The target was a HicB-like antitoxin of toxin-antitoxin system domain-containing protein.

Target sequence: MTKLRYPVLVSPLLPEDGGGFLATVPDLPGCMSDGETPQDAISNVQDAIESWIEAAHDVGRDISQPSLQAALG

Starting nanobody, numbered sequentially along the chain: DVQLQESGGGSVQAGGSLTLSCTASGLFLRLYPMGWYRQAPGKERELIATITFDGEAYYKDSVQGRFIITRDNTGDNTKSTVTLQMNRLKPEDTAVYYCNTIGQSRSRQTWGQGTRVTVSS

Predicted structure:
């Protein structure tokens, strides 16, 4: 089984918010990270996804499947 | 940077209650789910309760029904106060308790000093 992939939204942060880019995961509420570049934000949010899923398992929270994506295999 | 300050810990006899408080500030903090973790001596830090931005709570089985997590997001979007009401405490609840955001990258996650809870039998 291949790993499911979650869609990620990347948007610029305003200077008052520290600048750089924010990556959010709409299917996992509150899952987000940032980076100096869009690429950094995308990379950082992959670890955030793992952390979010682990936390959901720890407390018995349901985990949404990725939107418009199916498991390969 | 996210800043976290835990308080309210102390020593209590089994069966007693304590209320822990967490003051958290940082970028978009009120939008993150927040959680309470604990770390007993010689063990790994474990997540025991979470709360969403709009107040929905989830608990690990070991604390379900005894602990109540609540959240106050009044004010601006960079601050949050999270509370853990701990009832019917057991010696097994002895640990240092930490709060933090849920869903943030672990490499970018910072931790406060925690607040120590000791439960005597």
């Amino acid at each position: 089984m291949t790993k499911l992939r979650y869609p990620v939204l990347v948007s610029p942060l305003l200077p008052e918010d520290g600048g750089g880019f924010l990556a959010t995961v709409p299917d996992l509420p509150g899952c987000m990270s940032d980076g100096e570049t869009p690429q950094d934000a995308i990379s950082n949010v992959q670890d955030a996804i793992e952390s979010w899923i682990e936390a959901a398992h720890d407390v018995g929270r349901d985990i949404s499947q990725p939107s418009l994506q199916a498991a390969l295999g | 940077d996210v800043q976290l300050q835990e308080s309210g810990g102390g020593s209590v006899q089994a069966g007693g209650s304590l209320t822990l408080s967490c003051t958290a500030s940082g970028l978009f903090l009120r939008l993150y789910p927040m959680g309470w973790y604990r770390q007993a001596p010689g063990k790994e830090r474990e997540l025991i309760a979470t709360i969403t931005f709009d107040g929905e709570a989830y608990y690990k089985d070991s604390v379900q029904g005894r602990f109540i997590i609540t959240r106050d997001n009044t004010g601006d979007n960079t601050k949050s106060t999270v509370t853990l009401q701990m009832n019917r405490l057991k010696p097994e609840d002895t640990a240092v308790y930490y709060c933090n955001t849920i869903g943030q990258s672990r490499s970018r996650q910072t931790w406060g000093q925690g607040t120590r809870v000791t439960v005597s039998s």

None of these binders was made or assayed, so every structure and binding effect here is a prediction.

The first trial gave the starting nanobody, the initial reference, aspartate in place of both Tyr32 and Gly103, and glutamine in place of Arg106. This was predicted to diminish binding greatly. The binder's Tyr32 had rested against target Met32, Gly103 had shared a backbone hydrogen bond with that methionine, and Arg106 had formed a salt bridge with target Glu54. The variant could not be placed reliably, but adding negative charge near an acidic surface plausibly hurt.

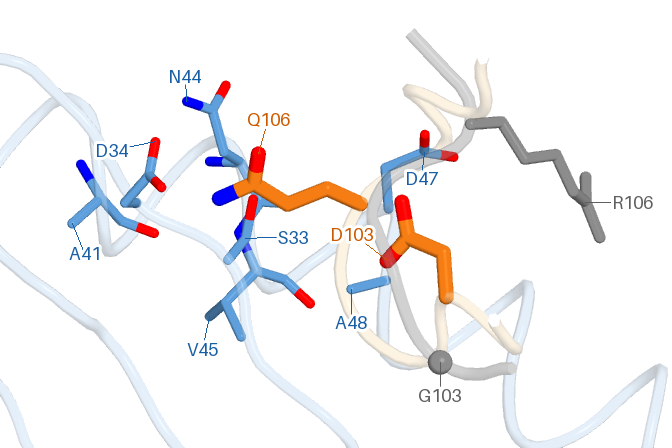
Glutamine in place of Arg106 and aspartate in place of Gly103 are overlaid on the reference pose, with old side chains gray, new ones orange, and target residues including Asp34 and Asp47 blue. Dashes in these pictures mark polar contacts in a single prediction; the discussion ignores those that don't recur across predictions.

The second trial put tyrosine in place of both Phe28 and Arg106, and phenylalanine in place of Tyr58. Predicted binding was essentially unchanged, and the reference stood. The binder's Tyr28 added a hydrogen bond to target Asp17, Tyr106 hydrogen-bonded to target Glu54 instead of pairing charges, and Phe58 kept the old contacts. Gly103 lost its backbone bond, so gains and losses may have cancelled.

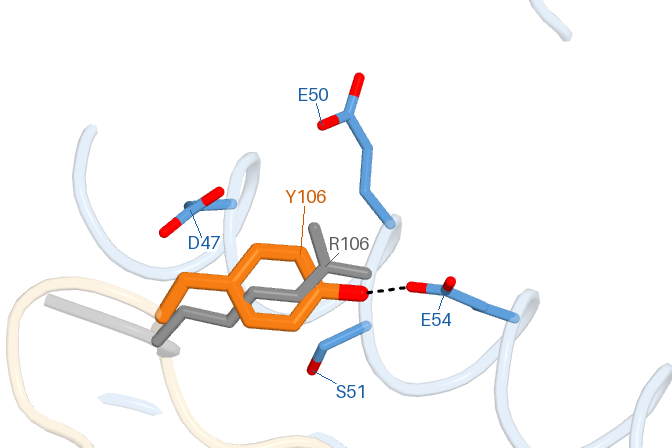
Tyrosine in place of Arg106 is shown with target Asp47, Ser51 and Glu54.

Leucine in place of Phe28, tried alone, left predicted binding about level and was not kept. The leucine still met target Leu13 but exchanged Leu22 for Asp17 and Asp34. The binder's Gly103 again lost its backbone bond, suggesting that neither this bond nor the ring at 28 was indispensable.

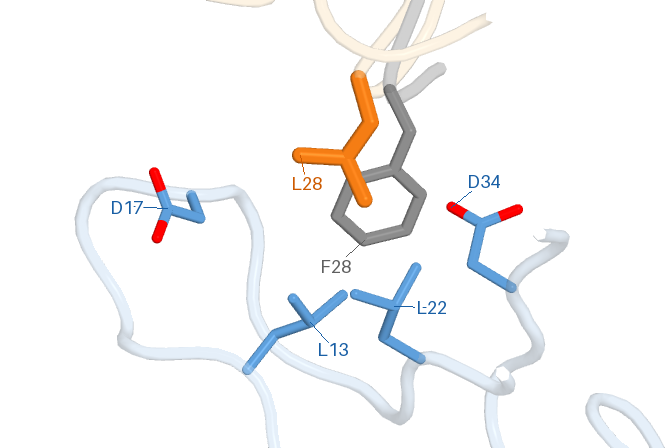
Leucine in place of Phe28 appears with target Leu13, Asp17, Leu22 and Asp34, the old binder overlaid on the new pose.

Next came tryptophan in place of Tyr32, leucine in place of Ser105 and lysine in place of Arg106. The set was predicted to diminish binding and was dropped. The binder's Ser105 and the backbone of Arg106 had both hydrogen-bonded to target Asp47. With no dependable model of the new complex, the cause remained open.

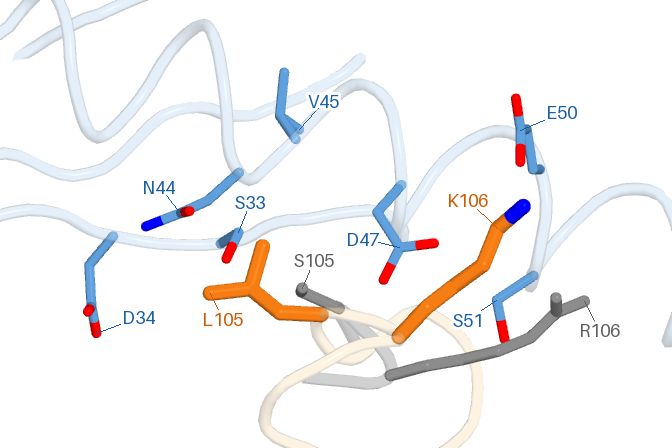
Lysine in place of Arg106 and leucine in place of Ser105 are overlaid on the reference pose near target Asn44, Asp47 and Ser51.

The fifth trial, with arginine in place of Pro33 and phenylalanine in place of both Tyr58 and Tyr59, was also predicted to diminish binding and was discarded. The binder's Pro33 had lain against target Gly30. A long, charged arginine may have fitted poorly there, but the new pose was too uncertain to tell.

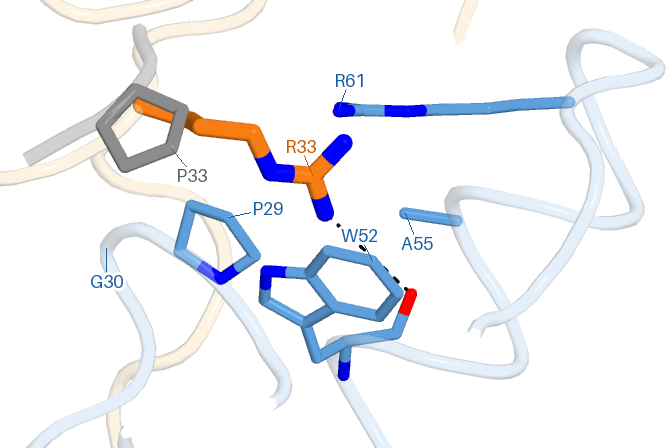
Arginine in place of Pro33 is shown with target Pro29, Gly30 and Arg61.

The sixth trial put asparagine in place of Pro33, glycine in place of Ala57 and proline in place of Ser105. It was predicted to boost binding and became the reference. The binder's Asn33 hydrogen-bonded to the backbone of target Pro29, which a proline side chain cannot do. In CDR3, Pro105 traded serine's hydrogen bond to target Asp47 for packing against Ser33, Asn44 and Ala48, perhaps also stiffening the loop. Binder position 57 made no lasting contact either way.

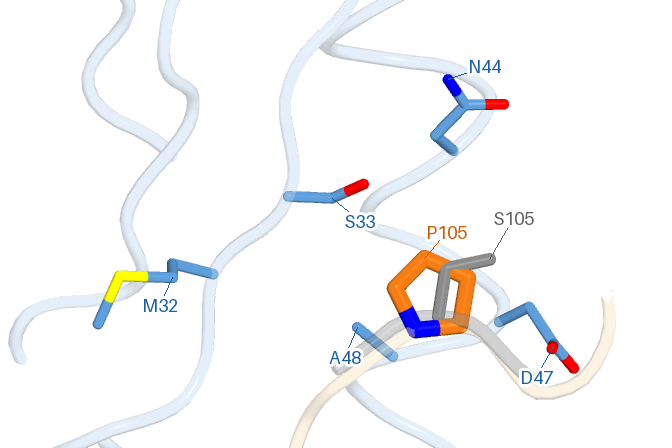
Proline in place of Ser105 is shown with target Ser33, Asn44 and Ala48.

With valine in place of Leu31, alanine in place of Tyr32 and phenylalanine in place of Tyr58, predicted binding hardly moved, and the reference stayed. Both shortened CDR1 side chains largely withdrew from target Met32, suggesting that their packing contributed little. The binder's Phe58 still lay against target Val59 and Arg61 without a hydroxyl.

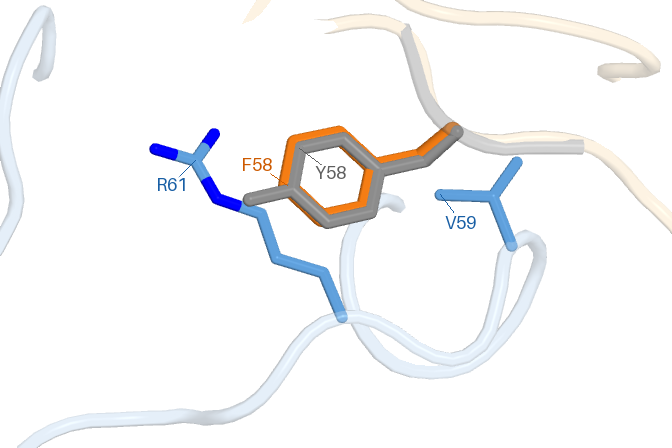
Phenylalanine in place of Tyr58 appears beside target Val59 and Arg61.

Tryptophan in place of both Leu27 and Tyr59 was predicted to diminish binding and was not retained. The binder's Leu27 had leaned on target Asp17, whereas Trp27 reached target Leu13 and hydrogen-bonded to the Asp17 backbone. Binder position 59 stayed peripheral. These contacts did not explain the decline.

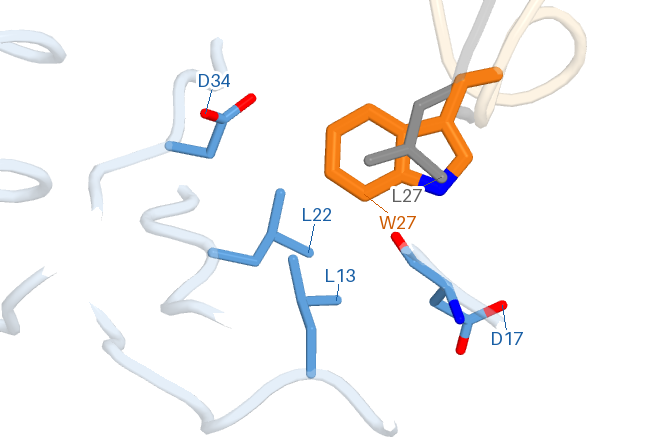
Tryptophan in place of Leu27 is shown with target Leu13 and Asp17.

The ninth trial made one replacement, alanine in place of Leu27, which was predicted to diminish binding. Alanine's methyl group scarcely reached target Asp17, so leucine's longer side chain probably supplied useful packing. The reference kept its leucine.

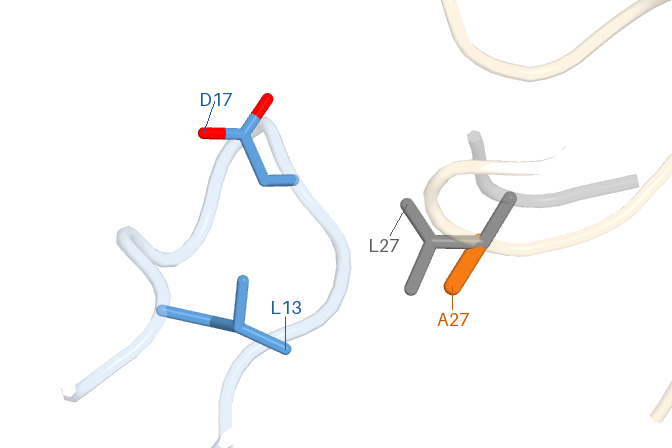
Alanine in place of Leu27 appears beside target Leu13 and Asp17.

The tenth trial combined valine in place of Tyr59, asparagine in place of Gly103 and leucine in place of Ser107. Binding was predicted to diminish, so the reference held. The binder's Asn103 pressed against target Trp52, and the backbone bond to target Met32 disappeared. The pose shifted, separating binder Phe28 from target Leu22 and binder Tyr58 from target Val59. There may have been too little room for a side chain at 103, while the other two sites made little or no contact.

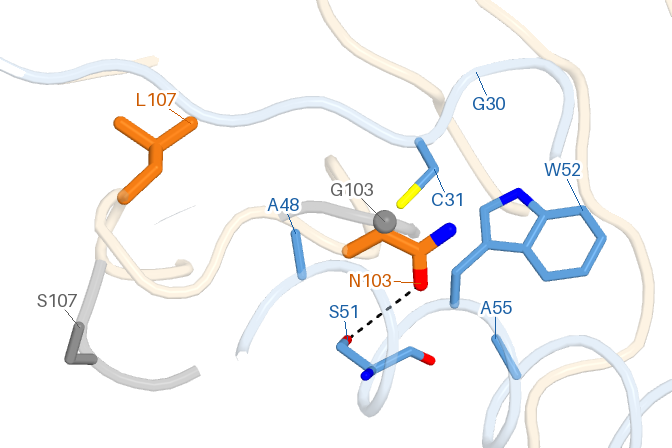
Asparagine in place of Gly103 and leucine in place of Ser107 are shown with target Cys31, Ser51 and Trp52.

Tyrosine in place of Arg30, serine in place of Thr52 and tryptophan in place of Tyr58 followed. Together they were predicted to boost binding, giving a new reference. The binder's Trp58 met target Val59 and Arg61, as tyrosine had, and its broader ring may have covered them better. Binder Ser52 only grazed Arg61 and Tyr30 had no steady partner, though neither could be ruled out as a contributor.

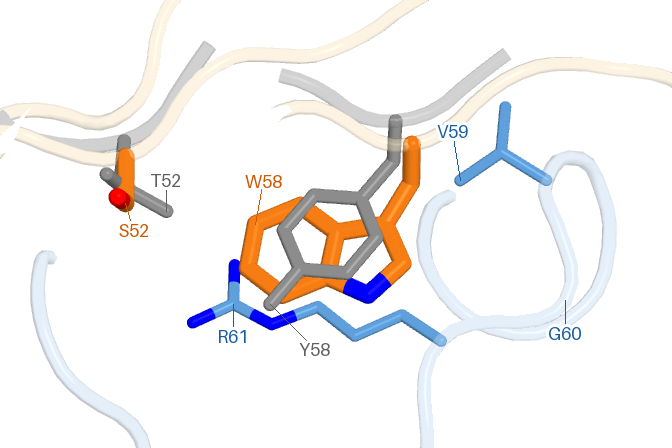
Tryptophan in place of Tyr58 and serine in place of Thr52 appear with target Val59, Gly60 and Arg61.

The twelfth trial put leucine in place of Tyr32 and tyrosine in place of Arg108, a pair predicted to boost binding and carried forward. The binder's Leu32 preserved the contact with target Met32. Tyr108 gave up arginine's salt bridge to target Asp34 but hydrogen-bonded to both its side chain and backbone, and rested on target Ser33. Binder Pro105 also gained contact with target Asn44. A closer fit may have outweighed the lost charge pair.

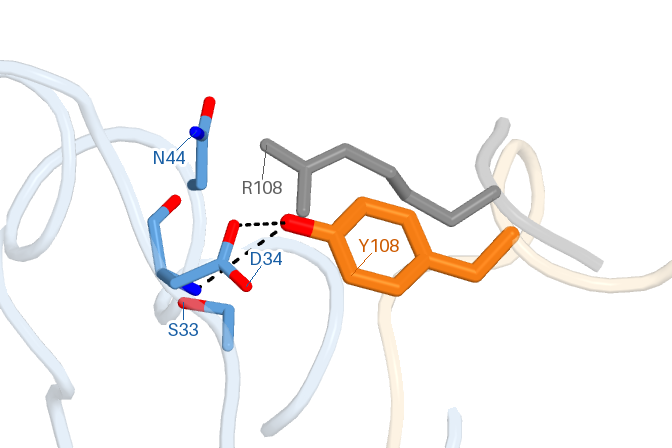
Tyrosine in place of Arg108 is shown with target Ser33, Asp34 and Asn44.

Threonine in place of Ser52, serine in place of Pro105 and arginine in place of Tyr108 restored three starting residues. This was predicted to diminish binding, and the reference stood. The binder's Ser105 hydrogen-bonded to target Ser33 and the Asn44 backbone, and Arg108 regained its salt bridge, while position 52 remained marginal. These polar contacts apparently could not make up for the packing of the two rings.

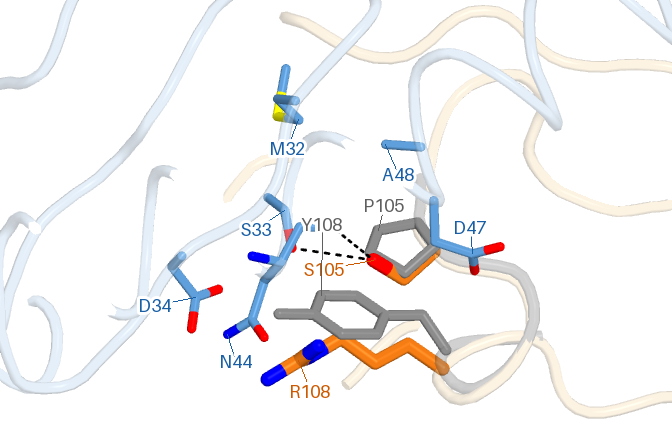
Serine in place of Pro105 and arginine in place of Tyr108 appear with target Ser33, Asp34 and Asn44.

Serine in place of Phe53, on its own, was predicted to boost binding and entered the reference. The phenylalanine had touched target Pro29 and Gly30, whereas serine made no persistent contact. However, the binder's Asn33 gained a hydrogen bond to target Arg61, so removing the bulky ring may have let a neighbor engage more fully.

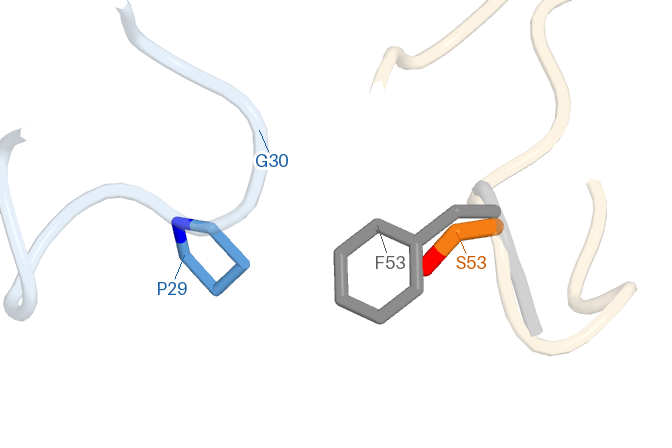
Serine in place of Phe53 is shown with target Pro29 and Gly30.

The fifteenth trial put leucine in place of Phe28, glutamine in place of Asn33 and aspartate in place of Gly103. Predicted binding diminished sharply, and none was kept. The binder's Leu28 lost hold of target Leu13 and Leu22, and Gln33 kept the bond to target Arg61 but not Pro29. Asp103 met target Cys31 instead of bonding to Met32, while binder Ile102 and Pro105 lost packing, again suggesting crowding at 103.

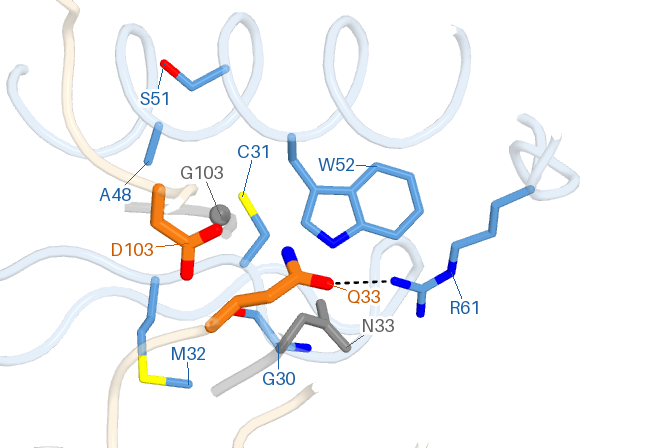
Aspartate in place of Gly103 and glutamine in place of Asn33 appear with target Cys31, Met32 and Arg61.

Methionine in place of Ile102, leucine in place of Arg106 and arginine in place of Tyr108 were predicted to diminish binding and were set aside. The binder's Met102 added contact with target Trp52, and Arg108 paired with target Asp34, but Leu106 lay against target Ser51 with no salt bridge to Glu54. Losing that bridge, the tyrosine, or some packing by binder Leu47 and Pro105 could each have mattered.

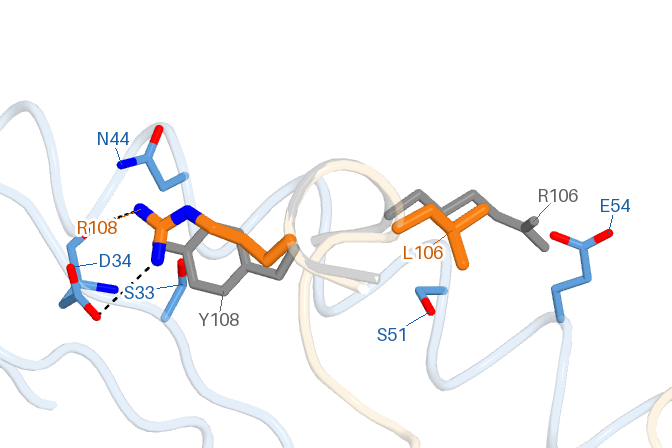
Arginine in place of Tyr108 and leucine in place of Arg106 are shown with target Asp34, Ser51 and Glu54.

The best design was therefore the reference from the fourteenth trial, whose accumulated replacements were predicted to boost binding greatly over the start.

Final sequence: DVQLQESGGGSVQAGGSLTLSCTASGLFLYLLNMGWYRQAPGKERELIATISSDGEGWYKDSVQGRFIITRDNTGDNTKSTVTLQMNRLKPEDTAVYYCNTIGQPRSYQTWGQGTRVTVSS

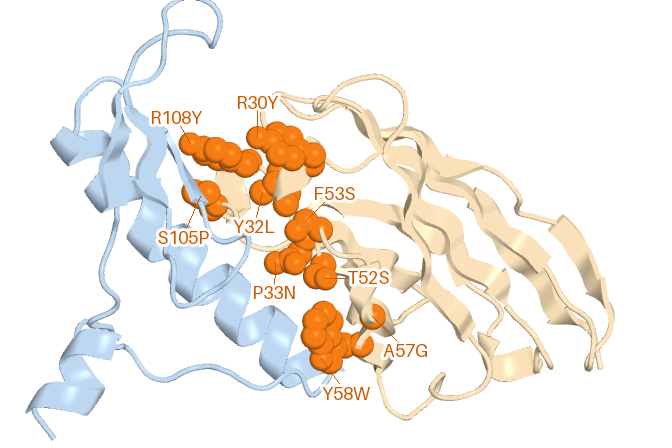
The final complex shows the target in pale blue and the binder in pale orange, with side chains that differ from the start as orange spheres.

Overall, the predictions favored a binder whose CDR3 had glycine at 103 against the target's Met32 backbone, proline at 105 between the target's Ser33 strand and Asn44 helix, and tyrosine at 108 hydrogen-bonding to target Asp34. Binder position 106 seemed to need a partner for target Glu54, such as arginine. Elsewhere, they favored leucine at 27, a large nonpolar side chain at 28 against target Leu13, and asparagine at 33 with a small serine nearby at 53. Tryptophan at 58, with the unvaried binder Leu47 and Thr50, covered the patch around target Val59. The predictions disfavored trimming binder Leu27 to alanine and, though seen only in combinations, tryptophan at 27, arginine at 33, and asparagine or especially aspartate at 103.